# Substitutions in a minibinder directed at HPr

A histidine that accepts a phosphoryl group and passes it on during bacterial sugar uptake is the hallmark of the phosphocarrier protein HPr. The target here is HPr from Anaerobiospirillum, and the binder is a helical miniprotein of 94 residues.

Target sequence: MIEVTYKLTDPRGMHARPAGQLVKVLSGFKSSVQLGSGANRVDGKRLLAVMKLAMQQGDDLTLVFEGEDEAEAAKTAEEFLKQNL

Starting binder: MEEIIKYLEEVIKKLRENGEISEEDHERLIEILRNDLVKYVKDEELKEELEILAEDFYQLFEFESKELSEKEKEIVKNFRLERLEFLIEKLKSQ

Predicted starting complex, target first:
């Protein structure tokens, strides 16, 4: 199990395009992923659930990975977040 | 290509007016994104965007089911509008 926390920097927050891209990235891994803020976590492979979080600029996004490829999933997701959000 | 763009603009109009699209329009959109546009798109980055977009619309229709609240319906409508407008812009500029 690996936990990653990332502070969103995009002025529009988790808007539709990067949300779709992130969900696709996460769906490419066998590991499960929960993402959100604090105790409010959703399945990171479900686009509507991610959009409903309404994460904004400056919010701390937490991702929790669990599975055989969790290390690669966490690394790839963190790199995606730094480059796109 | 012109016929596809005209259809996409009609879908946008339906979304703006009704907030929803029919199941037939949804099925047609998926076919366009995965099959028809591939013939006309040369940019590899845009090809990747088509696949992302097809998966997004597939998820919203197939997995996130029709029992949506009014707030959820608005989120889905705005997502579809934003993504379709982006697609049309890219197709016209290619």
């Amino acid at each position: 199990m690996i936990e990653v926390t990332y502070k969103l920097t995009d002025p529009r927050g988790m808007h539709a395009r990067p949300a779709g891209q992130l969900v696709k990235v996460l769906s490419g891994f066998k590991s499960s992923v929960q993402l959100g803020s604090g105790a409010n976590r959703v399945d990171g492979k479900r686009l509507l659930a991610v959009m409903k979080l309404a994460m904004q600029q400056g919010d701390d996004l937490t991702l929790v990975f669990e599975g055989e490829d969790e290390a690669e999933a966490a690394k790839t997701a963190e790199e995606f977040l730094k480059q796109n959000l | 290509m012109e016929e596809i763009i005209k259809y996409l603009e009609e879908v946008i109009k339906k979304l703006r007016e009704n907030g929803e699209i029919s199941e037939e329009d949804h099925e047609r959109l998926i076919e366009i994104l995965r099959n028809d546009l591939v013939k006309y798109v040369k940019d590899e980055e845009l090809k990747e965007e088509l696949e992302i977009l097809a998966e997004d619309f597939y998820q919203l229709f197939e997995f996130e089911s029709k029992e949506l609240s009014e707030k959820e319906k608005e989120i889905v409508k705005n997502f579809r509008l934003e993504r379709l407008e982006f697609l049309i812009e890219k197709l016209k500029s290619q």

All structures and outcomes below are computational predictions, not measurements. Each round makes a substitution in the running best, initially the starting binder, whose position on the target is uncertain.

## Round 1: I75T

If the binder takes on I75T, its engagement with the target is expected to be impaired. Position 75, in binder helix 4, keeps a branched side chain but becomes smaller and more polar. Neither version docks reliably, so contacts cannot explain the loss.

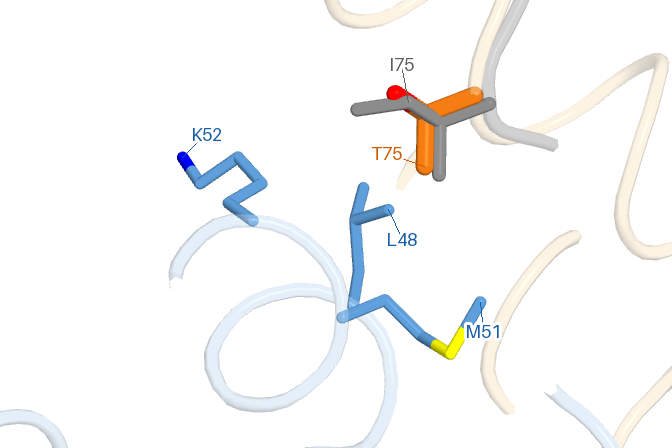
I75T is shown near target Leu48, Met51 and Lys52, with the old side chain gray, the new one orange and target residues blue. Here and below, any dashes link polar atoms that lie close in one sampled model; the text goes by what most predictions agree on, which may be fewer bonds.

## Round 2: E72D

The E72D variant is predicted to bind about as strongly as the running best. The shorter acid in helix 4 rests against target Lys52 and forms a salt bridge with it. The complex now has a credible arrangement, but without a predicted gain the substitution is not kept.

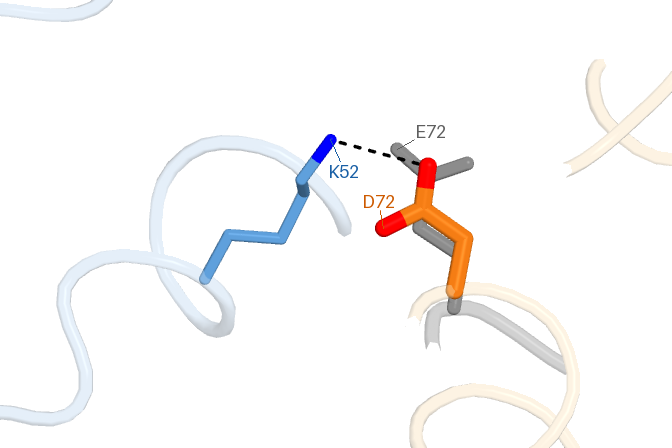
E72D is shown with target Lys52.

## Round 3: L60F

Relative to the running best, L60F weakens the predicted association. An aromatic ring replaces a leucine in binder helix 3. The extra bulk may be hard to accommodate, though placement is uncertain both before and after.

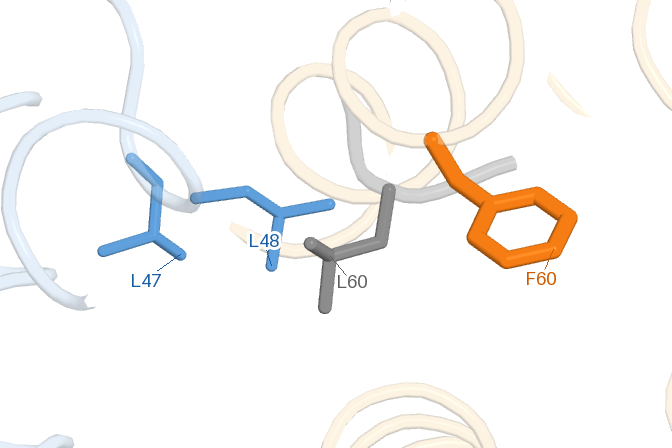
L60F is shown with target Leu47 and Leu48.

## Round 4: E72A

As far as predicted binding goes, E72A is detrimental. The model yields no dependable complex. Since aspartate is tolerated here and pairs with target Lys52, the missing negative charge is a plausible cause.

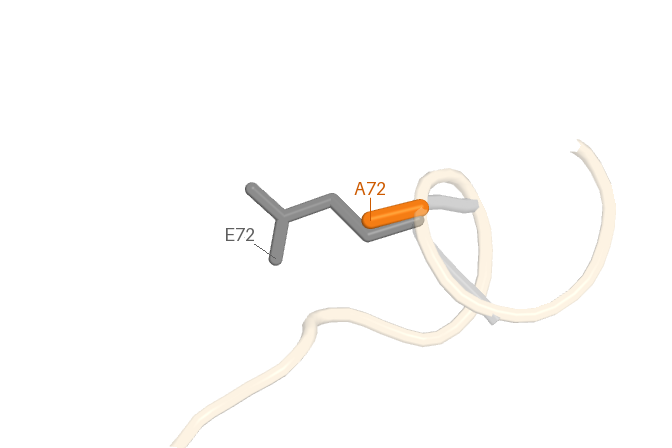
E72A is shown with the old binder laid onto the new pose, where no target residue is close enough to draw.

## Round 5: E49P

With E49P, engagement with the target is expected to be impaired. Proline removes a charge from binder helix 3 and lacks the backbone NH that a helix uses for hydrogen bonding. Either could matter, and the docking remains too uncertain to tell.

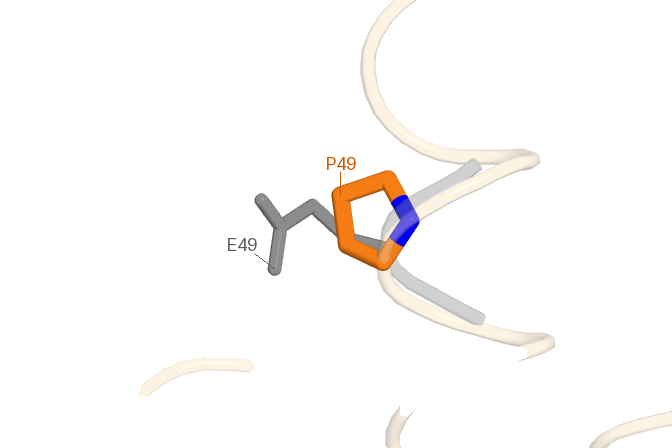
E49P is shown with the old binder laid onto the new pose, with no target residue near enough to draw.

## Round 6: F86W

The F86W variant is predicted to bind more strongly. The previously ill-defined complex settles, with the tryptophan in helix 4 lying against target Arg17. A broad, electron-rich indole suits arginine's flat, positive guanidinium group, which may explain the gain. This variant becomes the running best.

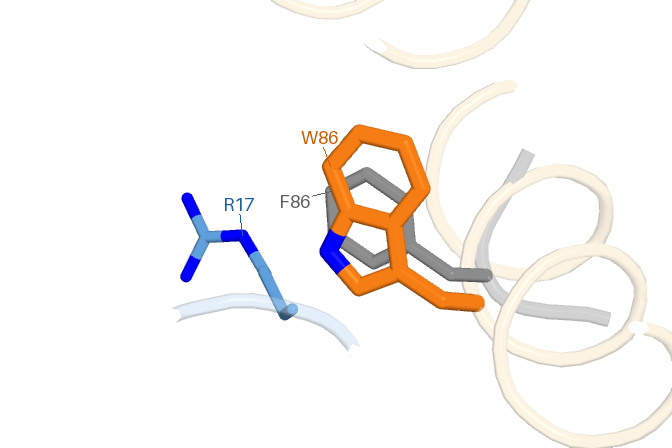
F86W is shown with target Arg17.

## Round 7: E82L

Relative to the running best, E82L greatly weakens the predicted association. Binder Glu82, in helix 4, hydrogen bonds to target His15 and touches Ala16. Leucine cannot make that bond, and the variant has no reliable placement, suggesting that this spot needs a polar partner.

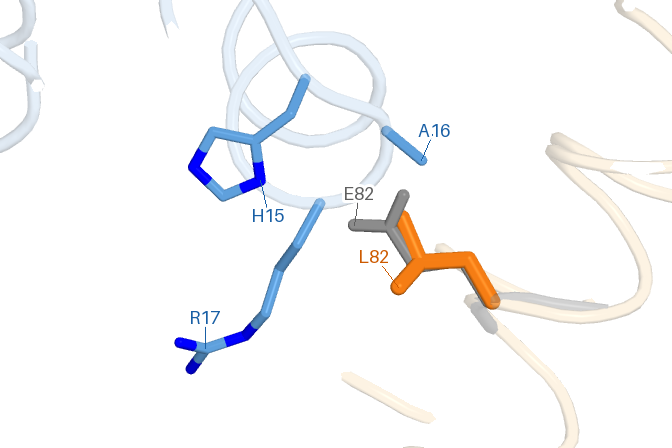
E82L is shown on the earlier design's pose, beside target His15, Ala16 and Arg17.

## Round 8: E49M

For predicted binding, E49M is highly detrimental. Binder Glu49 forms a salt bridge with target Arg17 and a hydrogen bond with Gln21, whereas the methionine variant cannot be placed with confidence. Methionine offers similar reach without charge, so the carboxylate appears to be what counts.

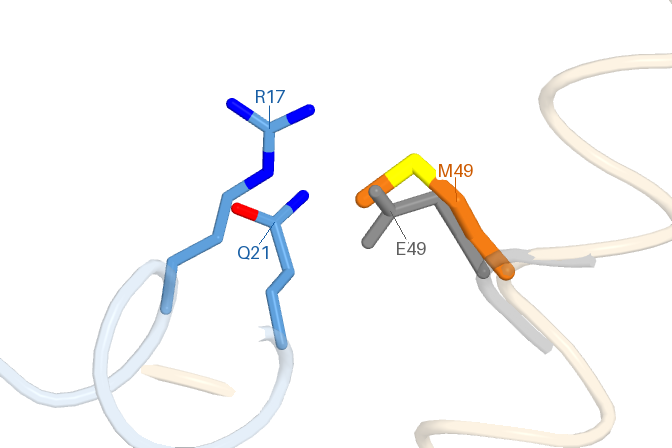
E49M is shown on the earlier design's pose, beside target Arg17 and Gln21.

## Round 9: E49D

If the binder takes on E49D, its engagement is expected to be preserved. Aspartate retains the salt bridge to target Arg17 but gives up the hydrogen bond to Gln21, and binder Phe63 loses touch with target Arg46. Alongside the proline and methionine results, this suggests that charge matters more than length at position 49. Glu49 stays.

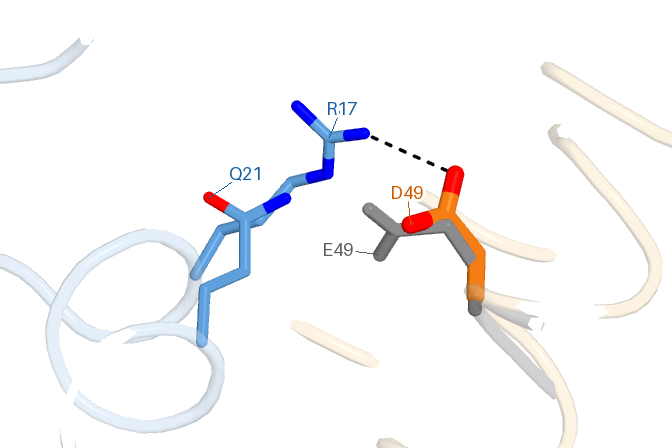
E49D is shown with target Arg17 and Gln21.

## Round 10: I75V

The I75V variant is predicted to bind much less strongly. Binder Ile75 nestles against target Leu48 and Lys52, and with valine the docking becomes uncertain. Valine and threonine are both shorter than isoleucine and both fare worse, so the position seems to need its full hydrophobic reach.

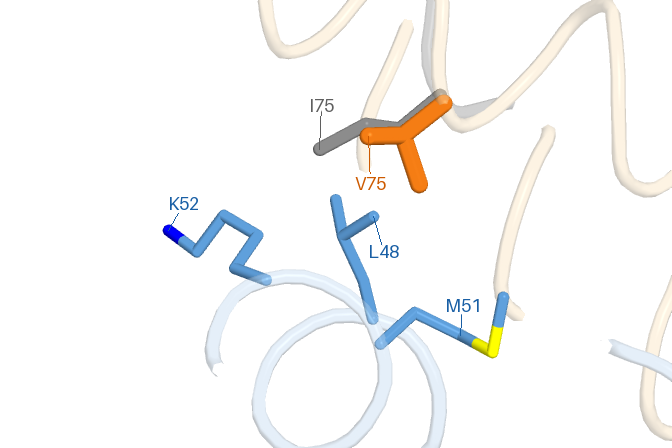
I75V is shown with target Leu48, Met51 and Lys52.

## Round 11: F79W

Compared with the running best, F79W weakens the modelled association. Binder Phe79, in helix 4, sits against a nonpolar patch of target Ala16, Leu47 and Met51. The tryptophan variant lacks a well-defined complex, perhaps because the larger ring overfills this space.

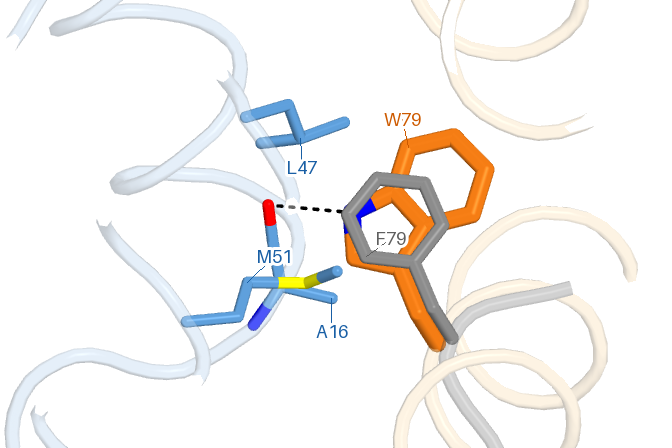
F79W is shown with target Ala16, Leu47 and Met51.

## Round 12: E82D

As far as binding the target goes, E82D is predicted to be detrimental. The charge survives, but the binder's placement becomes doubtful. Aspartate may be too short to reproduce glutamate's contacts with target His15 and Ala16.

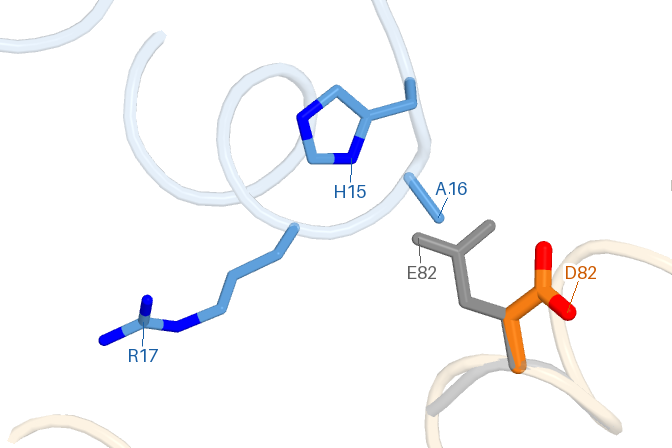
E82D is shown on the earlier design's pose, beside target His15, Ala16 and Arg17.

## Round 13: E82H

With E82H, engagement is expected to be severely impaired. Histidine can form hydrogen bonds, yet no trustworthy complex emerges to replace glutamate's pairing with target His15. Taken together, the leucine, aspartate and histidine variants suggest that binder position 82 needs both negative charge and length.

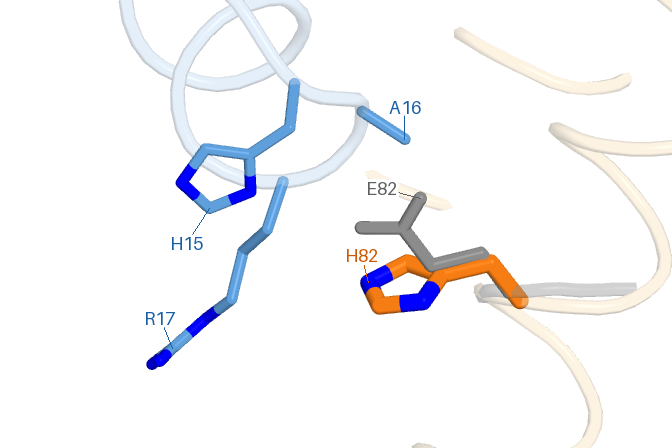
E82H is shown with target His15, Ala16 and Arg17.

## Round 14: F63D

The F63D variant is predicted to bind far more strongly. Binder Phe63, in helix 3, leans on target Arg46 and Leu48. Aspartate keeps the Leu48 contact and forms a salt bridge with Arg46, which binder Gln59 now also touches. Pairing this positive loop residue with an acid seems worth much more than covering it with a phenyl ring. F63D joins F86W in the running best.

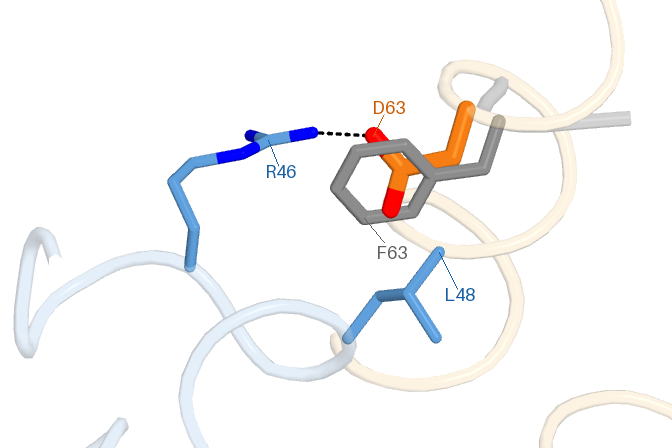
F63D is shown with target Arg46 and Leu48.

## Round 15: I52Q

Relative to the running best, I52Q weakens the predicted association. Binder Ile52, in helix 3, lies across target Gly20, Gln21 and Lys24. Glutamine keeps the latter two but leaves Gly20, and binder Glu49 loses its hydrogen bond to Gln21. A branched hydrocarbon may better cover the shallow surface that glycine leaves on the target helix.

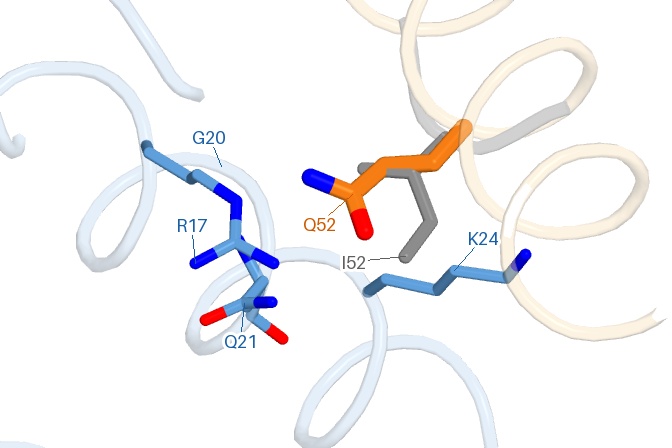
I52Q is shown with target Arg17, Gly20, Gln21 and Lys24.

## Round 16: Q59E

In terms of predicted binding, Q59E is neutral. Binder Gln59, in helix 3, touches target Arg46 and hydrogen bonds to the backbone of Lys45 and Leu47. Glutamate loses the Lys45 bond, keeps the others, and adds contact with Leu47 and a salt bridge to Arg46.

Elsewhere, binder Glu72 meets target Leu48 and binder Glu82 gains a hydrogen bond to His15. However, binder Glu62 loses its own bridge to Arg46, binder Lys66 brings a like charge near that arginine, and binder Ile52 slips off target Gly20 and Gln21. The gains and losses apparently cancel, and Gln59 stays.

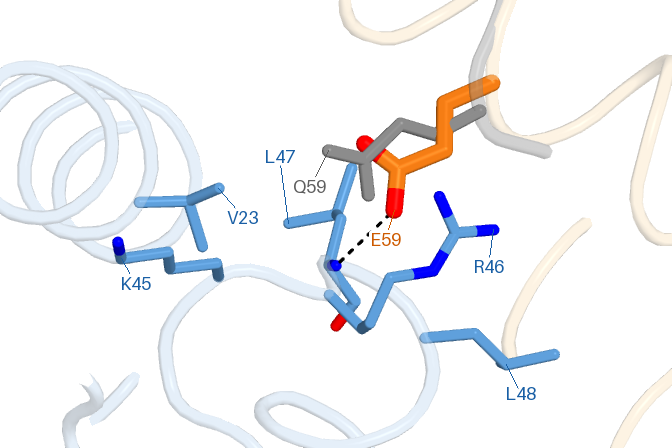
Q59E is shown with target Val23, Lys45, Arg46, Leu47 and Leu48.

## Round 17: D56G

If the binder takes on D56G, its engagement is expected to be preserved. Binder Asp56, in helix 3, rests on target Leu47, which glycine only grazes. An acid against a leucine probably contributes little to begin with. The running best is unchanged.

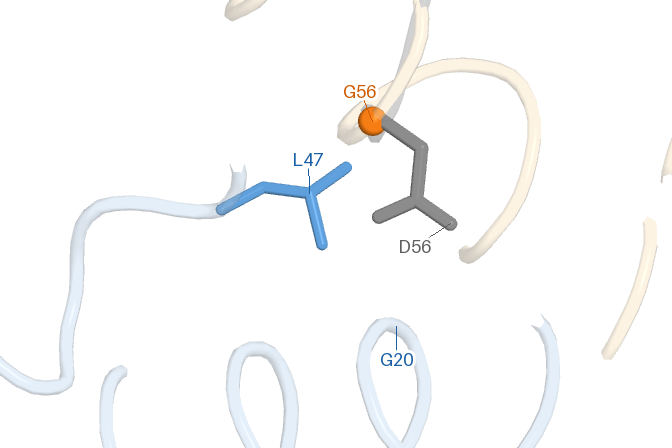
D56G is shown with target Gly20 and Leu47.

## Round 18: L60Y

The L60Y variant is predicted to bind much less strongly. Binder Leu60 makes a hydrophobic contact with target Leu47, and with tyrosine the complex is no longer reliably defined. Phenylalanine also fares worse here, so aromatic rings may not fit this space.

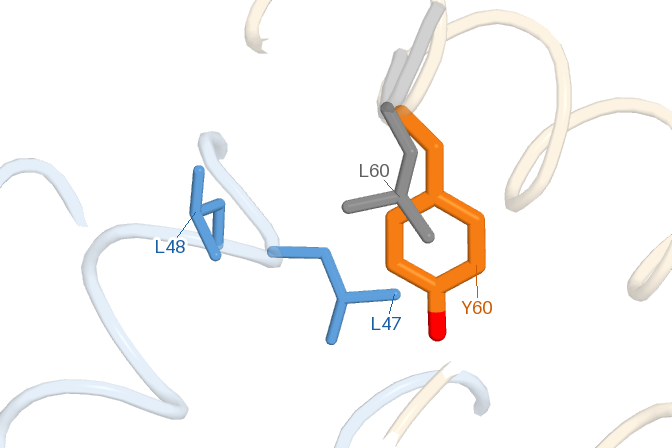
L60Y is shown with target Leu47 and Leu48.

## The resulting design

The best design carries F63D/F86W. It has a confidently modelled interface and is predicted to bind far more strongly than the starting binder.

Final binder: MEEIIKYLEEVIKKLRENGEISEEDHERLIEILRNDLVKYVKDEELKEELEILAEDFYQLFEDESKELSEKEKEIVKNFRLERLEWLIEKLKSQ

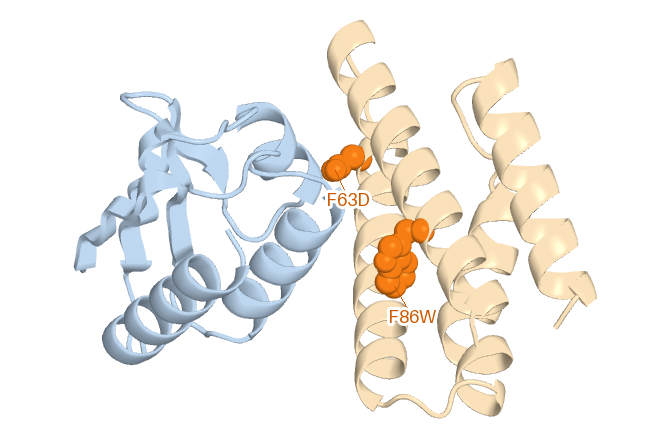
The whole final complex is shown with the target pale blue, the binder pale orange and side chains that differ from the start as orange spheres.

## What this target wants

The predictions favor a close-fitting hydrophobic center on binder helices 3 and 4. Binder Leu60, Ile75, Val76 and Phe79 together cover target Ala16, Leu47, Leu48 and Met51, while binder Ile52 covers target Gly20. Val76 is untested, but the others are best left alone: the models disfavor aromatics at 60, shorter side chains at 75, tryptophan at 79 and glutamine at 52.

Around this center, they favor acids facing the target's positive residues. Binder Glu49 pairs with Arg17, Glu62 and Asp63 with Arg46, and Glu72 with Lys52. Either acid serves at 49 and 72, whereas the uncharged replacements tried there lower predicted binding. Binder position 82 is stricter and prefers glutamate, which pairs with target Arg12 in the final model and with His15 in some others. A further acid at 59 brings no net benefit, and position 56 tolerates losing its side chain.

Finally, the choice of partner for a target arginine depends on its setting: the predictions favor tryptophan at binder position 86 against Arg17, and aspartate at 63 against Arg46, each over phenylalanine.